The target, a tail protein, poses a problem of mixed chemistry. Its site spreads over helices and loops, with hydrophobic side chains lying close to acidic and amide groups, so a partner has to cover nonpolar surface without stranding the polar atoms beside it. No binding has been measured here: every structure and effect described comes from computational prediction.

Target sequence: MKVKALEGDTVDSLCFRYYGTTQGVTEKVLDANPGLCQQVFLDAGQEVEMPEPEKKKREMIQLWGE

Starting binder, a miniprotein of 89 residues: SNWSSLSAEEREALIAEVRATVRRARREGDPSGLAELIDRISQLDMSPLRLQLLLNMIVFMVKVRGDRRKFDMAARSVRNILVGFLEAQ

The predicted pose of the binder on its target:
């Protein structure tokens, strides 16, 4: 899913806005957007790829391993 | 290399240290203590991309330390990224 950054956004602010957390998602966003780790602030309207969260997979693995 | 596991107590203590270090950096306008903390925490098997992002934010904080707003916004971002990393440990 591609989202548009707001003026002054950072990677963590996008993660909180679209995932509700930075836990377990920061690397996925950085991997999906080459060069994003070089930016401190994002530009207004900048498109950022926000991959599908892996929380459902991790929860399923925990339950399945019971 | 560092051992990659933390006890819950060690994790909570590091998270508290991150928050205190960020408050100090913002109060003093100096990110050096935060840079040292990033180096220590990176030994917990931190990914190269997360480490690169954090270090770029420190360099930015040095460059803009006369601009309180930009400095504080970057400091907040460093805090959030480190806490999120530690919570996943």

The binder meets the target mainly through helices 3 and 4. Each design is made from, and compared with, the best one so far, called the working design.

The first design changes leucine 53 to tyrosine, and predicted binding is much weaker. In helix 3, Leu53 rests against the target's Val11, Leu30 and Cys37; with tyrosine, no reliable complex emerges. A rigid ring tipped with a hydroxyl probably suits this nonpolar patch poorly.

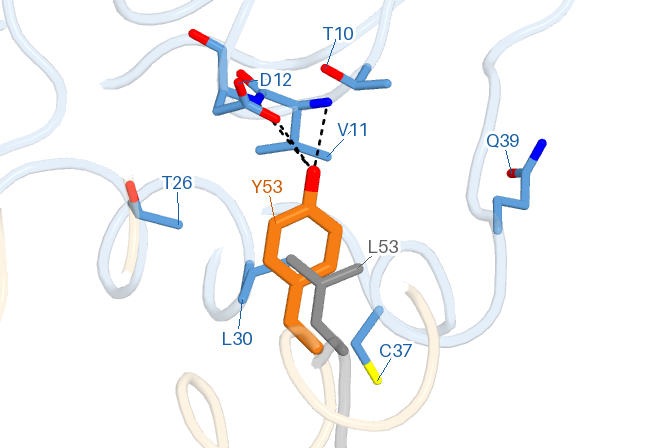
Leucine 53 to tyrosine near the target's Val11, Leu30 and Cys37, with the old side chain gray, the new one orange and target residues blue. Only one of the repeated predictions is pictured each time, with dashes for its possible hydrogen bonds; the text goes by what most predictions agree on, which may be fewer bonds.

Mutating serine 77 to histidine sharply lowers predicted affinity. From helix 4, the serine touches the target's Thr10 and hydrogen-bonds to its Asp12. The mutant cannot be placed with confidence, perhaps because an imidazole is too bulky for a spot where a small hydroxyl fits.

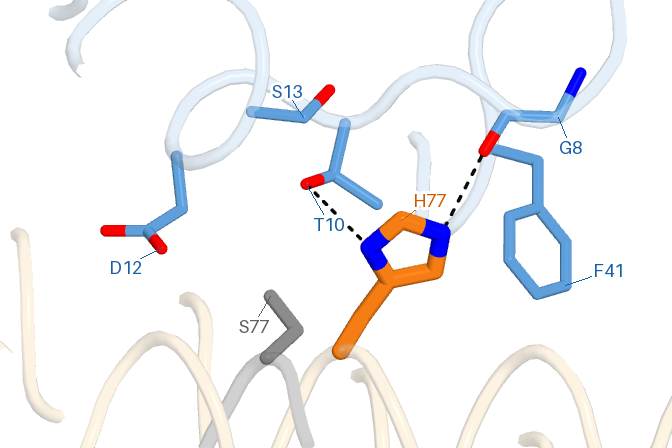
Serine 77 to histidine beside the target's Thr10 and Asp12.

With glutamine 52 to proline, the modelled interface deteriorates severely. Gln52 lies against the target's Cys37, which proline hardly reaches, although the binder's Met57 gains a contact with target Thr10. Proline also lacks a backbone NH and may distort helix 3.

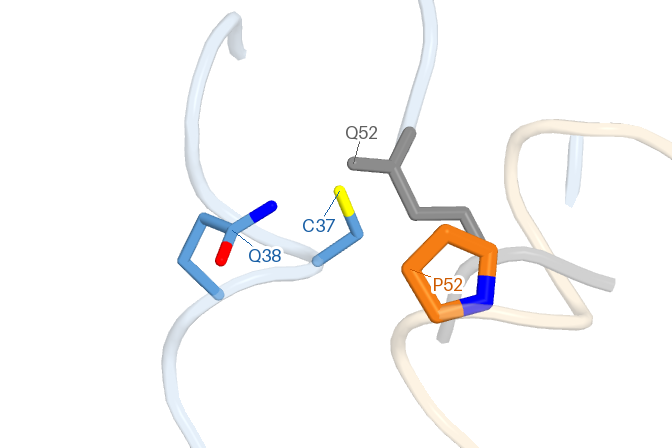
Glutamine 52 to proline beside the target's Cys37 and Gln38.

Combining leucine 53 to glutamate, asparagine 56 to phenylalanine and phenylalanine 60 to glutamate greatly reduces predicted binding. The complex becomes uncertain. Originally, Asn56 hydrogen-bonds to the target's Cys37 backbone and Gln38, while Phe60 covers its Val40 and Phe41. Placing two charges at nonpolar contacts and removing a hydrogen-bonding amide could each be costly.

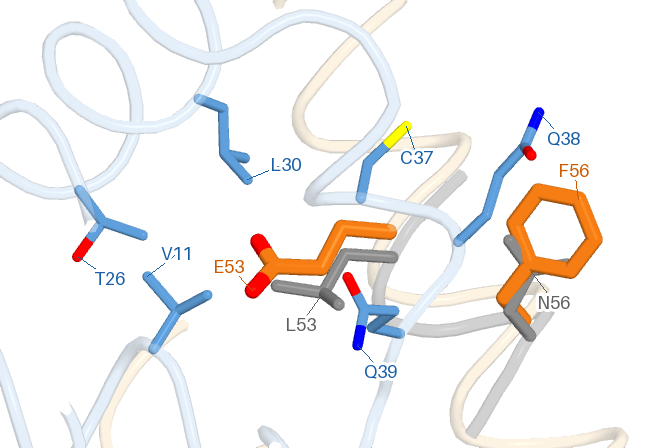
Leucine 53 to glutamate and asparagine 56 to phenylalanine near the target's Val11, Leu30, Cys37 and Gln38.

Changing methionine 73 to arginine improves predicted binding. Met73, in helix 4, leans on the target's Gly8 and Phe41. Arginine keeps the Phe41 contact, presumably through its aliphatic stem, and hydrogen-bonds to the Gly8 backbone, though that bond need not be the cause of the gain. This becomes the working design.

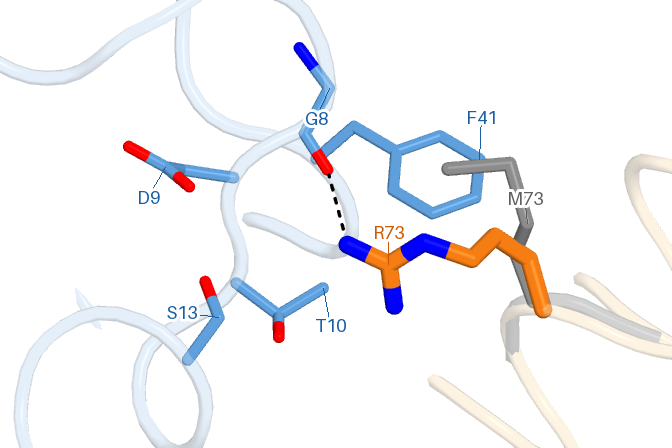
Methionine 73 to arginine near the target's Gly8 and Phe41.

Together, leucine 53 to methionine, phenylalanine 60 to leucine and alanine 88 to leucine give lower predicted affinity. Met53 and Leu60 touch the same target residues as their predecessors, and Leu88 makes fuller contact with target Gln23. The binder's Glu87 now bonds to Gln23 through its side chain instead of its backbone, and its Ser77 loses touch with target Thr10. The fit may be poorer, but no single mutation can be blamed.

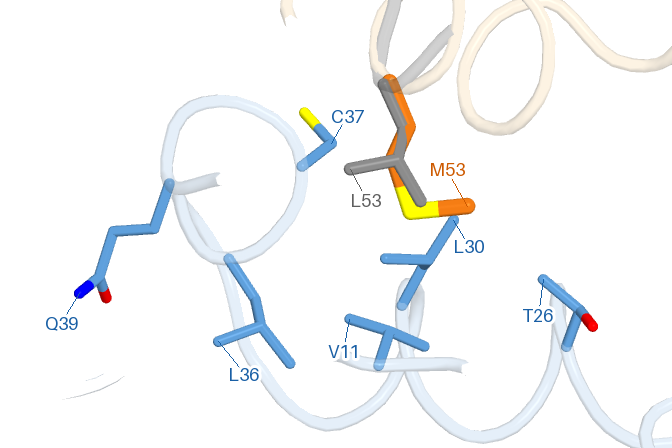
Leucine 53 to methionine among the target's Val11, Leu30 and Cys37.

A design with asparagine 56 to serine, lysine 70 to leucine and arginine 73 to isoleucine has far weaker predicted binding. No dependable arrangement is found. Serine may be too short to reach the target's Cys37 backbone as Asn56 does, and the other two mutations both alter side chains that lie against the target's Phe41.

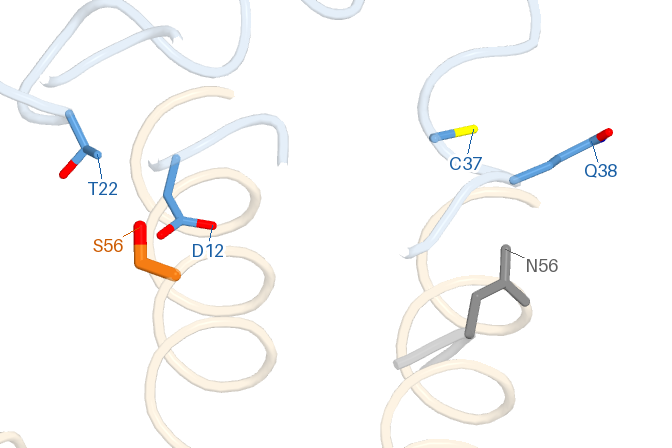
Asparagine 56 to serine near the target's Cys37 and Gln38, with the variant laid onto the earlier design's pose.

Asparagine 80 to lysine is expected to hurt badly. Asn80, in helix 4, hydrogen-bonds to the target's Asp12 and nestles against both it and Phe16. Lysine might seem a natural partner for an aspartate, yet the complex is no longer confidently modelled. The short amide's geometry apparently matters more than opposite charge.

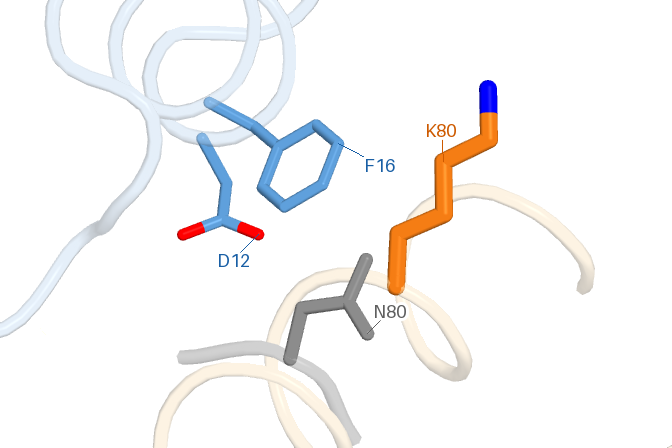
Asparagine 80 to lysine beside the target's Asp12 and Phe16.

Predicted binding is reduced by leucine 53 to tryptophan. The indole still meets the target's Val11, Leu30 and Cys37, but its surroundings shift. The binder's Ser47 loses its hydrogen bond to target Glu27, Ser77 leaves Thr10, Asn56 switches from the Cys37 backbone to that of Gln38, and Ile81 gains contacts with Thr22 and Thr26. The ring seems to fit at its neighbours' expense. Since tryptophan keeps a defined complex where the smaller tyrosine does not, size alone cannot explain this position.

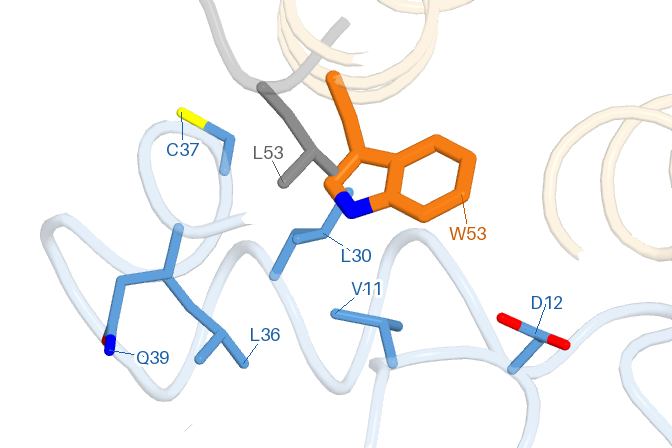
Leucine 53 to tryptophan among the target's Val11, Leu30 and Cys37.

The modelled interface deteriorates greatly under serine 47 to tyrosine, glutamine 52 to leucine and asparagine 56 to phenylalanine. The binder has no trustworthy placement. Ser47, in a loop, had hydrogen-bonded to the target's Glu27, while Gln52 and Asn56 had engaged its Cys37. Trading these polar groups for more hydrophobic ones plausibly leaves target atoms without partners.

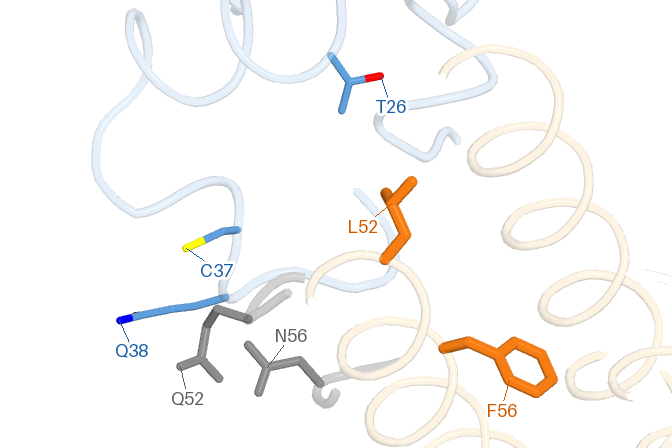
Asparagine 56 to phenylalanine and glutamine 52 to leucine near the target's Cys37 and Gln38, with the variant laid onto the earlier design's pose.

For arginine 50 to phenylalanine, glycine 84 to arginine and glutamate 87 to proline, predicted affinity is much lower. Arg50 had formed a salt bridge with the target's Glu27, Gly84 had grazed Thr22 and Gln23, and the Glu87 backbone had bonded to Gln23. With no convincing complex to inspect, added bulk and a proline in helix 4 are both possible causes.

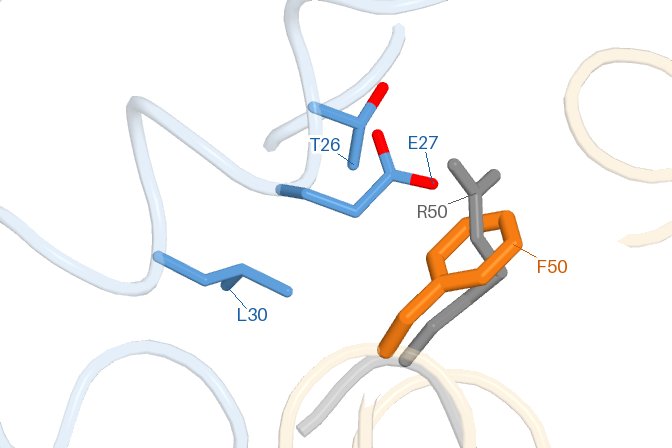
Arginine 50 to phenylalanine near the target's Thr26, Glu27 and Leu30.

On its own, arginine 73 to isoleucine leaves predicted binding essentially unchanged. Isoleucine gives up the bond to the target's Gly8 but still touches Phe41, so that bond appears dispensable, and the contacts do not explain methionine's poorer showing. The earlier triple mutant containing Ile73 probably owes its decline to position 56, position 70 or the combination. The working design keeps arginine.

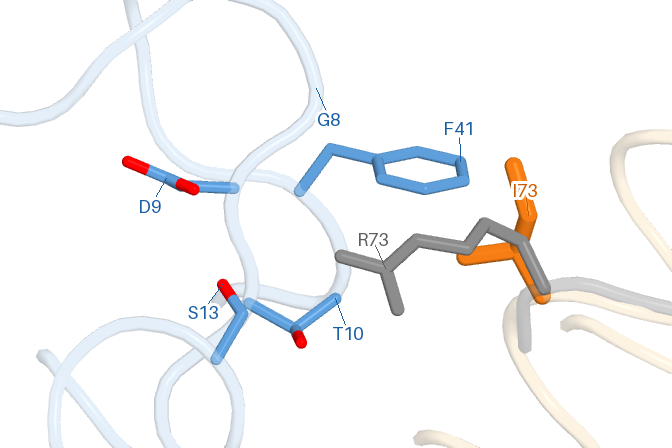
Arginine 73 to isoleucine near the target's Gly8 and Phe41.

With proline 48 to arginine, alanine 74 to isoleucine and glutamate 87 to glutamine, predicted binding is much stronger. Ala74, in helix 4, scarcely reaches the target's Phe41, whereas isoleucine covers both Val40 and Phe41. Gln87 keeps the backbone bond to target Gln23 and also rests against it, while the binder's Ser77 slips off Thr10. Position 48 has no lasting target contact either way. Fuller hydrophobic packing is an attractive explanation, but the mutations are not separated, and all three enter the working design.

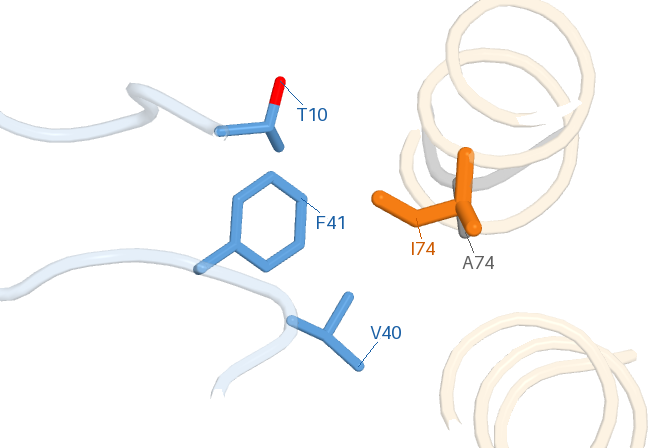
Alanine 74 to isoleucine near the target's Thr10, Val40 and Phe41.

The modelled interface improves with isoleucine 15 to valine, leucine 49 to asparagine and arginine 50 to alanine. Position 15, in helix 1, makes no sustained target contact. Leu49 lay against the target's Leu30 and Asp31; asparagine hydrogen-bonds to Asp31 and touches Leu30 and Cys37. Arg50 by now only brushes the target, and alanine sits against Glu27. The binder's Phe85 and Ser47 backbone also gain contacts with Glu27, and Ile81 with Thr26, though Gln87 loses its backbone bond to Gln23. A polar partner for Asp31 and a closer approach to Glu27 may both contribute. All three mutations are carried forward.

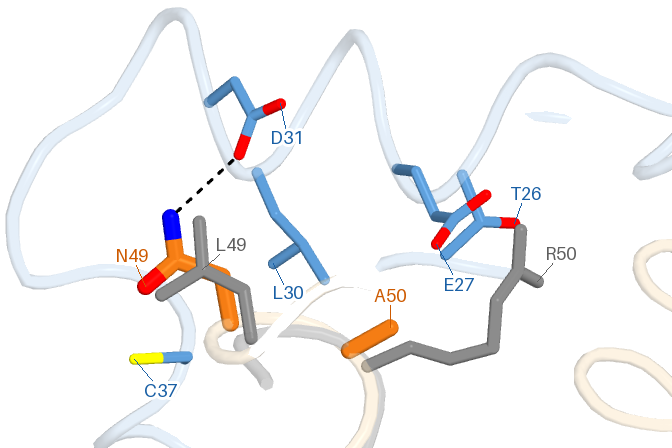
Leucine 49 to asparagine and arginine 50 to alanine near the target's Glu27, Leu30 and Asp31.

Methionine 57 to leucine makes little difference to predicted affinity. Both side chains reach from helix 3 to the target's Val40, suggesting that either medium-sized hydrophobe serves, although the binder's Ile81 loses contact with target Asp12. Methionine stays.

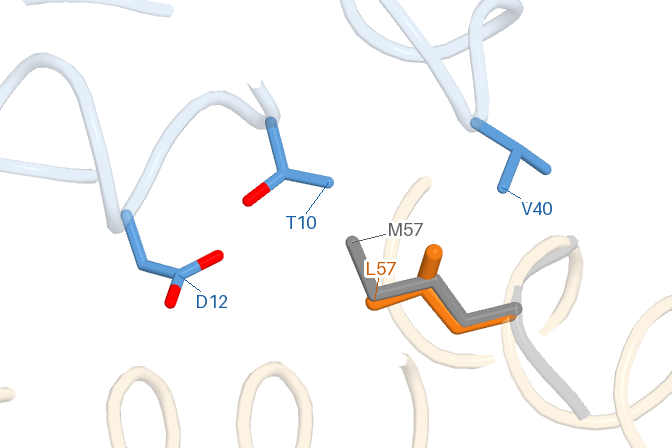
Methionine 57 to leucine near the target's Thr10, Asp12 and Val40.

Introducing leucine 53 to arginine, methionine 57 to phenylalanine and isoleucine 74 to leucine is expected to hurt greatly. The complex is left ill defined. All three original residues meet hydrophobic target surface, and a charge facing Val11 and Leu30 is a likely liability, though reshaped packing on Val40 may also matter.

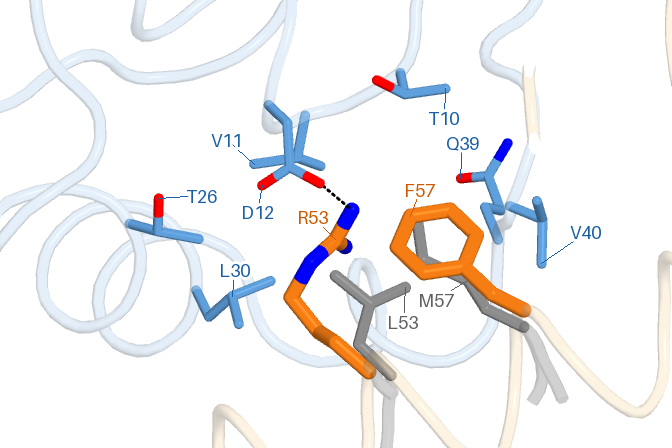
Leucine 53 to arginine and methionine 57 to phenylalanine near the target's Val11, Leu30 and Val40.

The best design overall therefore carries Val15, Arg48, Asn49, Ala50, Arg73, Ile74 and Gln87. Its interface is confidently modelled, and its predicted binding is far stronger than that of the starting binder.

Final sequence: SNWSSLSAEEREALVAEVRATVRRARREGDPSGLAELIDRISQLDMSRNALQLLLNMIVFMVKVRGDRRKFDRIARSVRNILVGFLQAQ

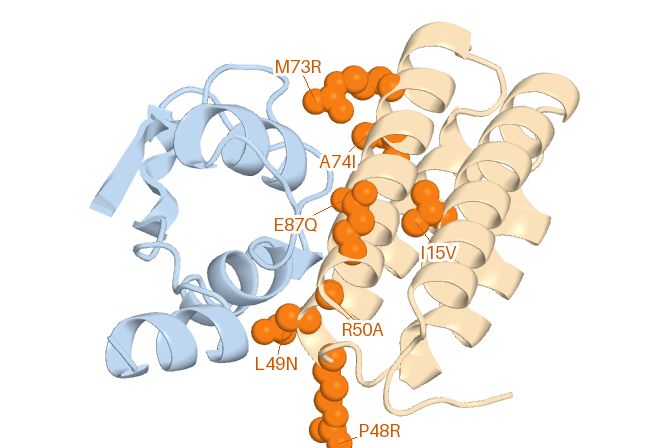
The final complex, with the target pale blue, the binder pale orange and side chains that differ from the start as orange spheres.

The predictions favor a binder that covers two hydrophobic patches. Against the target's Val11, Leu30 and Cys37, leucine is the preferred residue among those tried at binder position 53. The target's Val40 and Phe41 are served by methionine or leucine at 57, phenylalanine at 60, isoleucine at 74, and arginine or isoleucine at 73.

Around these patches, the predictions favor compact, neutral hydrogen-bonding groups: binder Ser77 and Asn80 for target Asp12, Asn56 for the Cys37 backbone, Ser47 for Glu27 and Asn49 for Asp31, although only 77 and 80 are tested singly. A salt bridge from position 50 appears unnecessary. The models argue against aromatic rings at 53, histidine or lysine in place of the partners of Asp12, proline at 52 and, on the evidence of combined mutations only, charges on the hydrophobic patches.